The target was the PTS sugar transporter subunit IIA from an unclassified Catenovulum.

Target sequence: MPISISQTIKSKVTNQPTQFKLSVMAPCNAKLQTLESHPLELVQAGILGPGVCFEPLGSQIFSPISGEVVYLPETCHQIRIKHPSGVLIHIEFGINTQTLMAHSFKRYVKANEVVKRGYLLFDYNLPLLNQRLDSTMSFMGIANLTENYQFSAFYHSVKAKQDVAFVIQTKV

Starting binder sequence: MESLEELFKKLDKLFKELEEYVESSKYEIVKLREMAFEILDIMDEIAVKAFKEGKLEKFDKKEYEEILKKLFKKAQK

The predicted pose of the binder on its target:
């Protein structure tokens, strides 16, 4: 006689929709700006995904989310971090910054390392970057946002590790 | 170590793949953006290597960026 496990689920079914919400923190002190403020047309066109732009006001970059560092070139001009939910955050520092060959950058993480939100990723000599680069305009955004999620950004002055830069959440 | 020639061949292949994907009319924004990031990453690798070799003038980065932008916009229509 087979025994079937009948699961008595009291689906006191909540009609509440399943919600996903992720707050992405400011990676440095800055004034957050829309994509239209970025000098590169490819950023303005949304090729890197939705996000915020900023000129750094601080010399340290902190992780905006908890996750794995899945891309960190030797030039330190970019970093991509993957949250356990699968959200992929891309940060692009300055324009043509790779030609500095990481001069003045000190990195505190390696590719494939898992970090917590607010962990120090690297620092640099901000006055030197401002002197050597034509622009320090940077970008932080979500590379893999699907149509099921919405992006909401806050375009004001932010402090690293304290303020939210943008939120990704399930559409209603 | 890949040569500049090999990197340019990779870039050309990636652009061809993107063009074919766009022409298939079965695009997903996540896939499209993933392909764009692959292209941009190779472009960065070319820029770094060309800079190290004193050959940066041989890489018209803006021309490739414009092609990428046109393909990306075409796919979203």
């Amino acid at each position: 006689m087979p025994i079937s496990i009948s699961q008595t689920i009291k689906s006191k079914v909540t009609n509440q929709p399943t919600q996903f919400k992720l707050s992405v923190m400011a990676p440095c002190n800055a004034k957050l700006q829309t994509l239209e403020s970025h000098p590169l047309e490819l950023v303005q066109a949304g090729i890197l995904g939705p996000g915020v732009c900023f000129e750094p006001l601080g010399s340290q970059i902190f992780s905006p989310i908890s996750g794995e560092v899945v891309y960190l070139p030797e030039t330190c001009h970019q970093i991509r971090i993957k949250h356990p939910s699968g959200v992929l955050i891309h940060i692009e520092f300055g324009i043509n910054t790779q030609t500095l060959m990481a001069h003045s950058f000190k990195r505190y993480v390696k590719a494939n390392e898992v970090v917590k939100r607010g962990y120090l990723l690297f620092d640099y000599n901000l006055p030197l970057l401002n002197q050597r680069l034509d622009s320090t305009m940077s970008f932080m955004g979500i590379a893999n946002l699907t149509e099921n999620y919405q992006f909401s950004a806050f375009y004001h002055s932010v402090k690293a590790k304290q303020d939210v830069a943008f939120v990704i959440q399930t559409k209603v | 170590m890949e040569s500049l020639e090999e990197l340019f061949k990779k870039l050309d292949k990636l652009f061809k793949e993107l063009e074919e994907y766009v022409e298939s009319s079965k695009y997903e924004i996540v896939k499209l953006r993933e392909m764009a990031f692959e292209i941009l990453d190779i472009m960065d690798e070319i820029a770094v290597k060309a800079f190290k070799e004193g050959k940066l003038e041989k890489f018209d980065k803006k021309e490739y960026e414009e092609i990428l932008k046109k393909l990306f916009k075409k796919a979203q229509k």

All structures and changes in binding described here were predicted by a computer model, and none was measured.

## Variant 1: R33I and K73M

The binder's R33, on helix 2, hydrogen-bonded to the backbone of target G46 and I47 and lay against G49 and A143. K73, on helix 3, only grazed target A45. With R33I and K73M, predicted binding was about the same, and the starting design was kept. I33 retained just the A143 contact, while binder K69 and F72 gained packing on target E41 and G46. That packing may have offset the lost hydrogen bonds.

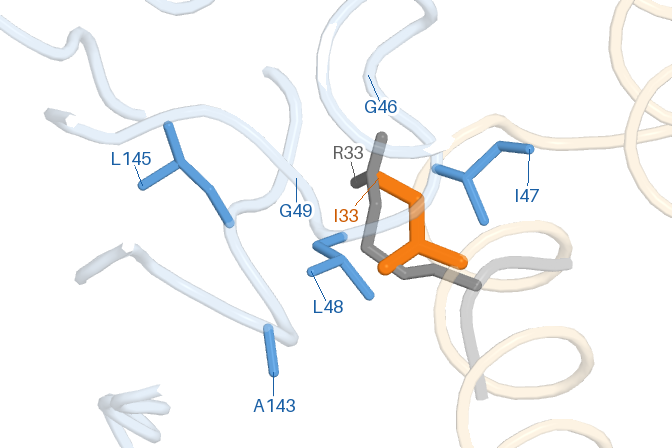
R33I beside target G46, I47 and A143, with the old side chain gray, the new one orange and target residues blue. Here and below, any dashes link polar atoms that lie close in one sampled model; only those that persist from model to model count as bonds in the text.

## Variant 2: F37Y and K73L

F37Y altered a helix 2 ring that rested on target L48, R80, H90 and A143, and K73L replaced the lysine near target A45. This variant was predicted to bind better and became the best design so far. Y37 kept all four contacts and added a hydrogen bond to the L48 backbone, while L73 remained peripheral. The hydroxyl was the likelier cause, adding a polar anchor without sacrificing packing, although neither mutation was tested alone.

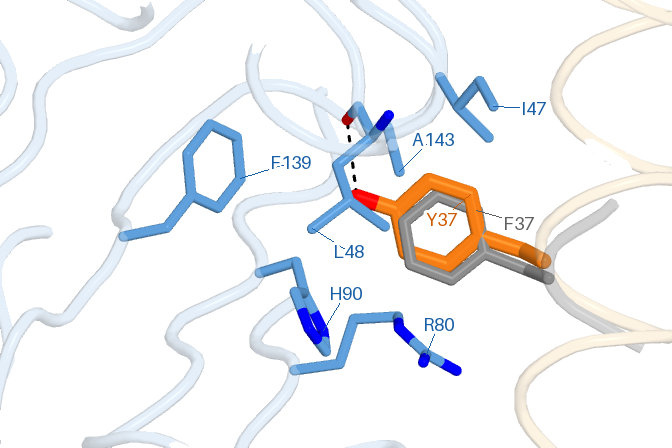
F37Y among target L48, R80, H90 and A143.

## Variant 3: E28D and R33K

E28D changed a binder loop residue with no lasting target contact. R33K replaced the arginine bonded to the backbone of target G46 and I47. The result was a large predicted loss, and both were dropped. K33 only brushed the target, and binder L68 lost contact with target I47. Lysine may have offered neither arginine's array of hydrogen-bond donors nor the compact nonpolar surface of the isoleucine tolerated earlier.

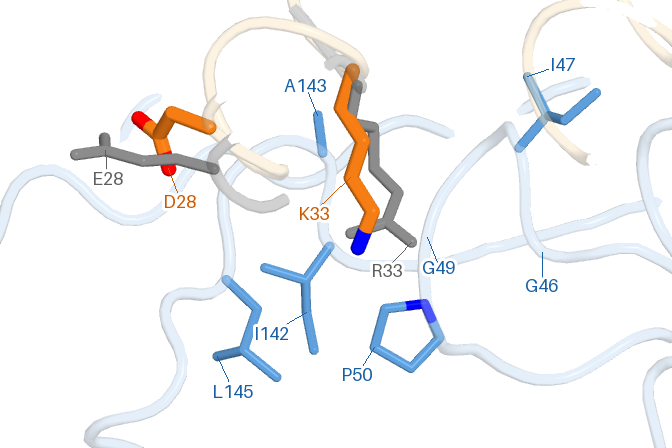
R33K and E28D, with target G46, I47, G49 and A143.

## Variant 4: E2L, V22A and L40K

E2L and V22A lay away from the interface, whereas L40K replaced a helix 2 leucine touching target L42. Predicted binding held level, and none was retained. K40 packed on target L48, hydrogen-bonded to Q78 and formed a salt bridge with E92. However, binder D44 and K61 lost hydrogen bonds to target Q98 and N96, so the variant may simply have traded one set of polar contacts for another.

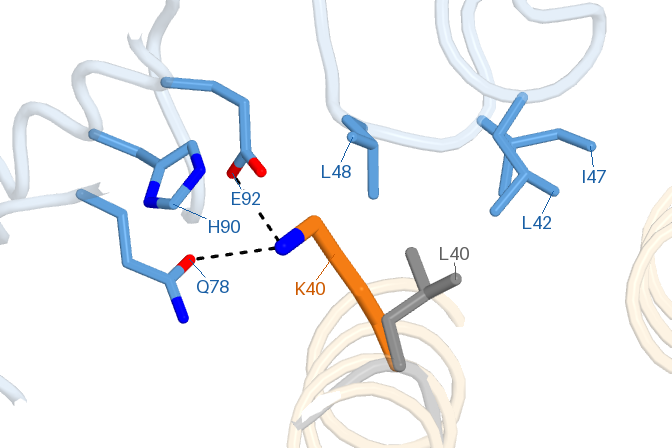
L40K with target L42, L48, Q78 and E92.

## Variant 5: D44E and F51V

D44E lengthened a helix 2 acid that hydrogen-bonded to target H77 and Q98. F51V shrank a side chain lying on target T99 and M101. The pair made no appreciable difference to predicted binding and was set aside. E44 preserved both hydrogen bonds, though near the like charge of target E92, and V51 still reached both partners. Position 51 apparently did not require an aromatic ring.

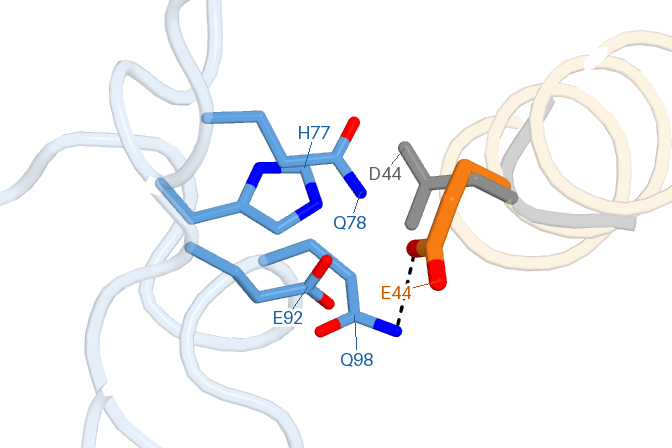
D44E beside target H77, E92 and Q98.

## Variant 6: L40F, D44E and V48G

Three helix 2 mutations came together: L40F at the contact with target L42, D44E at H77 and Q98, and V48G at T75, Q98 and M101. This variant was predicted to bind about as well as the best design so far, which stayed in place. F40 spread across target L42, L48 and E92, E44 bonded to Q98 but no longer H77, and G48 made little contact. The added ring may have compensated for the missing valine.

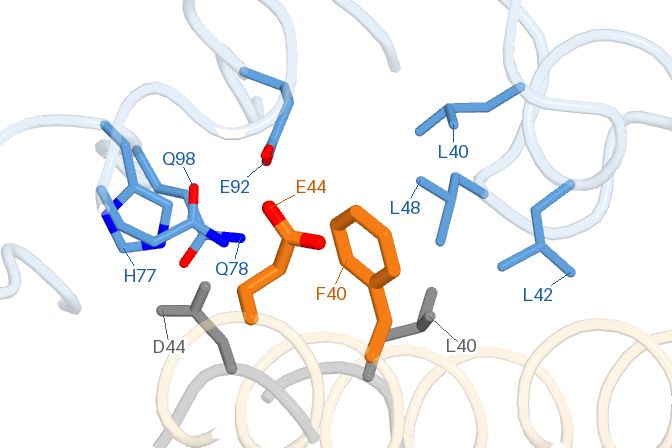
D44E and L40F with target L42, L48, H77, E92 and Q98.

## Variant 7: V48E and L68V

V48E put an acid where valine had met target T75, Q98 and M101, and L68V shortened a helix 3 residue touching target I47. Binding was predicted to be far worse, and the pair was discarded. E48 sat close to target E74, while V68 touched L42 instead of I47. Since glycine had been tolerated at 48, charge repulsion was a more plausible explanation than lost valine packing, though L68V may also have contributed.

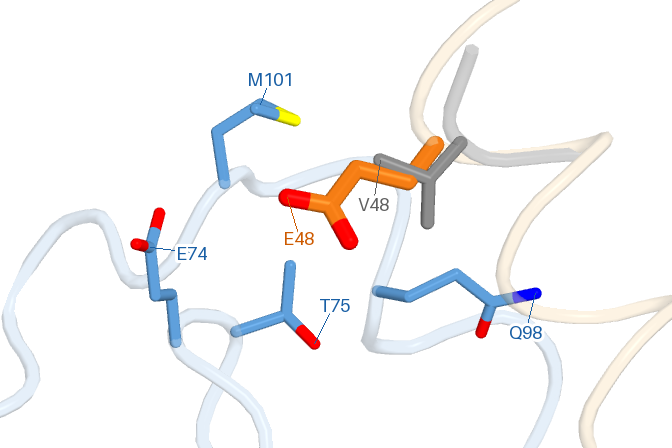
V48E with target E74, T75, Q98 and M101.

## Variant 8: R33V, Y37L and D44N

R33V, Y37L and D44N replaced three helix 2 hydrogen-bonding residues, whose target partners were the G46 and I47 backbone, the L48 backbone, and H77 and Q98, respectively. A predicted loss followed, so none was kept. V33 packed on target I47, L48, G49 and A143, but L37 touched only H90 and N44 only H77. All those hydrogen bonds were gone. Because isoleucine had been tolerated at 33, the changes at 37 and 44 were the stronger suspects.

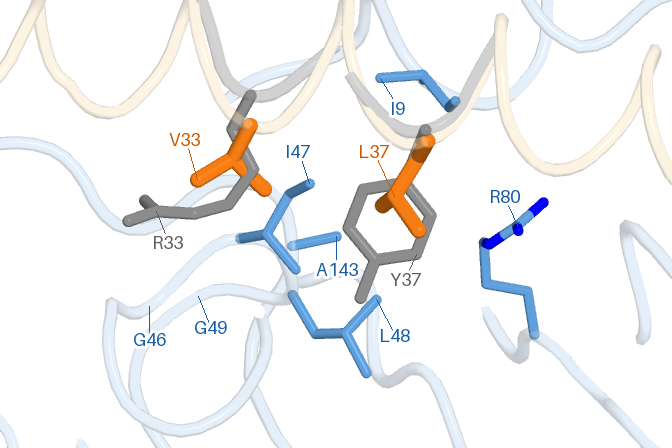
R33V and Y37L with target I47, L48, G49, R80 and A143.

## Variant 9: D44S and K61R

D44S shortened the acid bonded to target H77 and Q98, and K61R replaced a helix 3 lysine that hydrogen-bonded to target N96. The variant was predicted to bind worse and was not carried forward. S44 held only H77, and R61 lost N96 and just skimmed Q98. The K61 bond had disappeared without penalty in variants 4 and 5, so serine's shorter reach or missing charge may have mattered more.

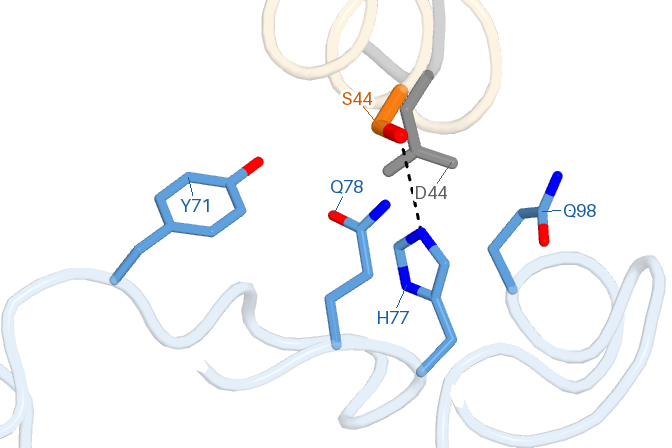
D44S near target H77, Q78 and Q98.

## Variant 10: Y37S, L40F and K69R

Y37S removed the ring resting on target L48, R80, H90 and A143. It came with L40F, beside target L42, and K69R, at the helix 3 salt bridge to target E41. Together they produced a large predicted loss and were abandoned. The binder shifted on the target: S37 met I5 and the I47 backbone, F40 lay on I47 and L48, and binder V30 and R33 lost contacts. R69 kept the salt bridge and L40F had been tolerated before, suggesting that the ring at 37 had helped seat the helix.

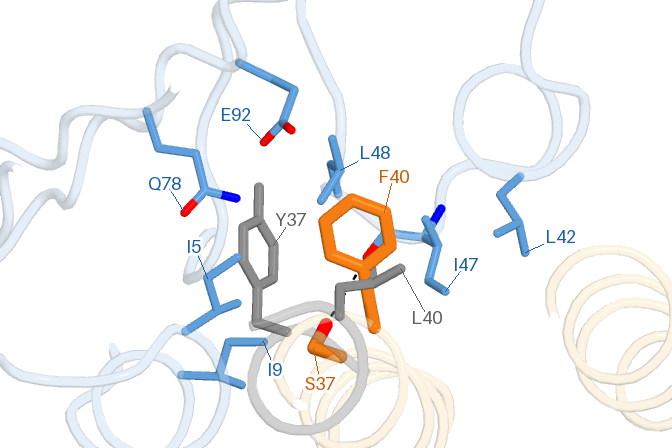
Y37S and L40F with target I5, L42, I47 and L48.

## Variant 11: K52R and L68M

K52R altered a helix 2 residue lying against target M101, and L68M altered the leucine on target I47. The model predicted much worse binding, and neither was adopted. R52 still touched M101, and M68 reached both L42 and I47. Binder V48 and K69 lost packing on target T75 and I47, but these modest changes did not explain so large a loss.

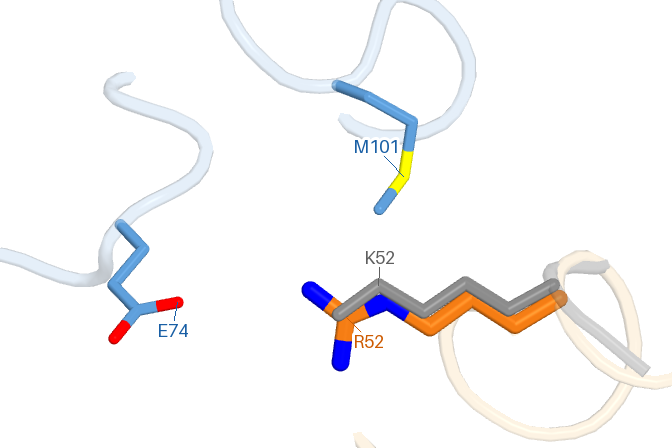
K52R with target E74 and M101.

## Variant 12: L40Q and F72Q

L40Q and F72Q made two nonpolar binder residues polar, the first touching target L42 and the second, on helix 3, covering G46 and I47. This brought a large predicted loss, leaving the best design so far unchanged. Q40 moved to target L48, Q72 kept only I47, and binder R33 lost its bond to the G46 backbone. As position 40 had accepted both lysine and phenylalanine, poorer cover of this hydrophobic loop by Q72 was a plausible cause.

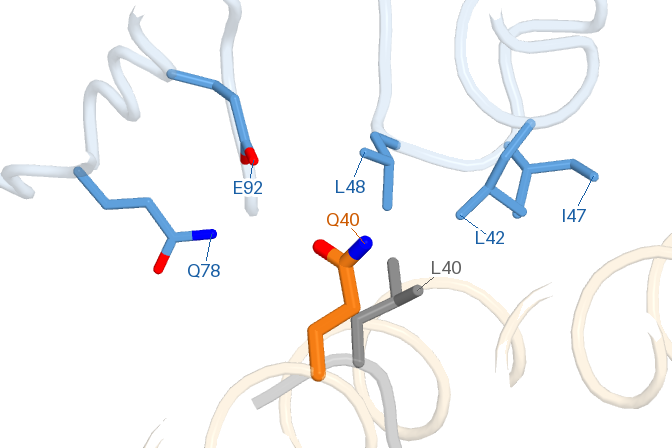
L40Q with target L42, I47 and L48.

## Variant 13: E2L, A47Q and F51L

A47Q extended a helix 2 alanine that scarcely reached target Q98. It was combined with F51L, at target T99 and M101, and with E2L, away from the interface. The outcome was a predicted gain, making this the best design so far. Q47 hydrogen-bonded to target N96 and Q98 and packed on Q98 and T99, while L51 preserved the old contacts. Glutamine probably helped by bridging a gap to amides that could both donate and accept hydrogen bonds, although its effect was not isolated.

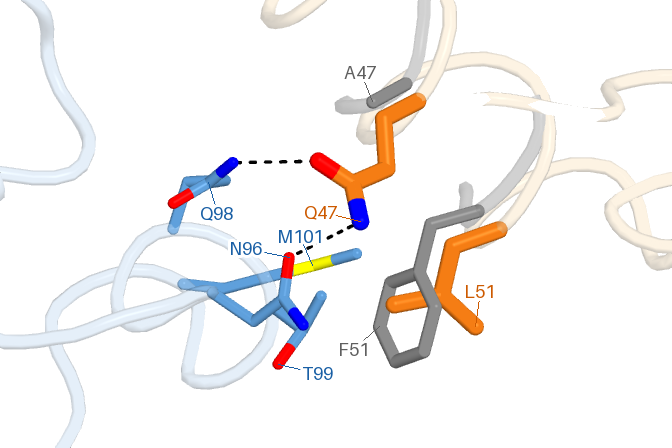
A47Q and F51L with target N96, Q98, T99 and M101.

## Variant 14: E45K and E66D

E45K reversed a helix 2 charge that had no steady target partner, and E66D shortened a helix 3 acid near target E41. There was neither a predicted gain nor a loss, and neither mutation was kept. K45 only grazed target Y71, and D66 remained close to E41, so any repulsion there probably persisted.

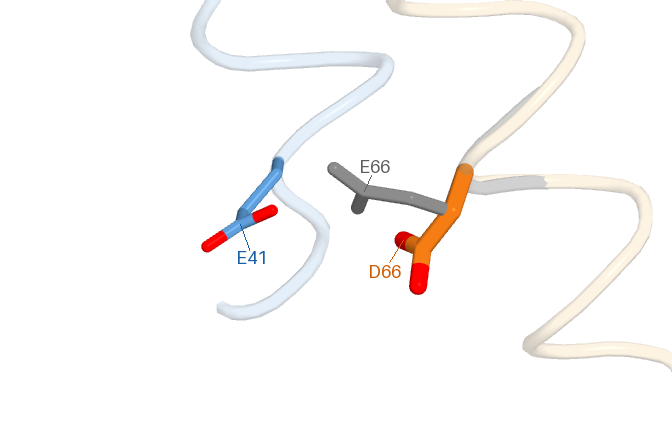
E66D near target E41.

## Variant 15: V30E, E53D and L56Q

V30E replaced a helix 2 valine touching target N144 and T146, while E53D and L56Q changed binder residues outside the interface. Predicted binding was essentially unchanged, and the mutations were left behind. E30 lay against the same two residues, suggesting that this polar edge could accommodate either a nonpolar or a charged neighbor.

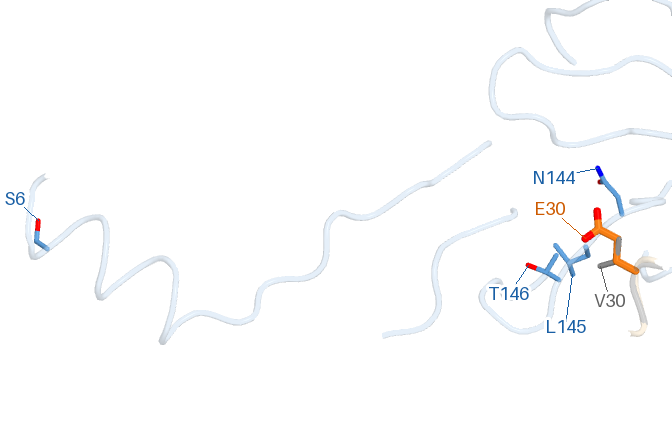
V30E beside target N144 and T146.

## Variant 16: F8M, K31R and K61A

F8M and K31R affected binder residues with no stable target contact, and K61A removed the lysine bonded to target N96. This variant was predicted to bind worse and was dropped. A61 no longer reached the target, and binder Q47 lost its bond to N96 and its packing on T99. K61 may have helped support the newer Q47 contacts, though an indirect effect of the other mutations remained possible.

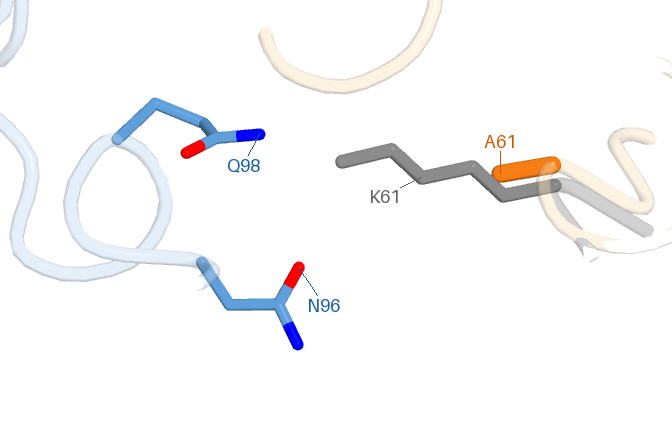
K61A with target N96 and Q98.

## What the predictions favored

The best design overall was variant 13, which carried E2L, F37Y, A47Q, F51L and K73L and was predicted to bind better than the starting design.

Final binder sequence: MLSLEELFKKLDKLFKELEEYVESSKYEIVKLREMAYEILDIMDEIQVKALKEGKLEKFDKKEYEEILKKLFLKAQK

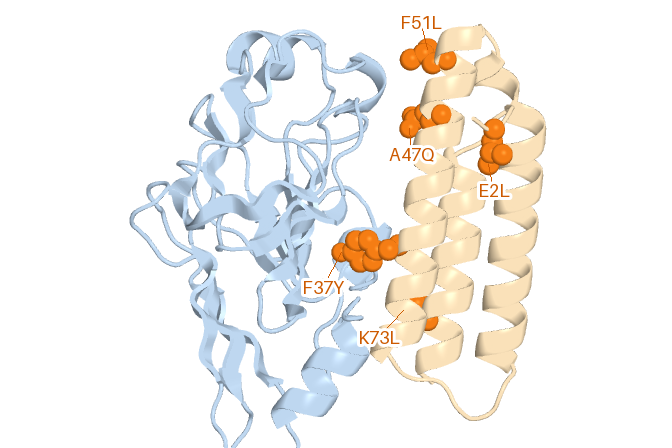
The final complex, with the target pale blue, the binder pale orange and side chains differing from the start as orange spheres.

Helix 2 carried most of the interface. The predictions favored tyrosine at binder position 37, filling the surface between target L48, R80, H90 and A143 and bonding to the L48 backbone. They also favored glutamine at 47, reaching target N96 and Q98, and an acid at 44, facing H77 and Q98. Arginine suited position 33, with isoleucine tolerated, and a medium or large nonpolar residue suited 51. Binder D41 formed a salt bridge with target R80 but was never varied.

On helix 3, the favored design kept L68 and F72 over the target's I47 loop, K69 paired with target E41, and K61 bonded to N96. Binder positions 30, 40 and 45 appeared more permissive.

Predicted losses, always from combined mutations, argued against removing the ring at binder position 37 or 72, placing an acid at 48 near target E74, and using lysine at 33 or serine or asparagine at 44. Even conservative replacements at 52, 61 and 68 appeared only in variants predicted to bind worse.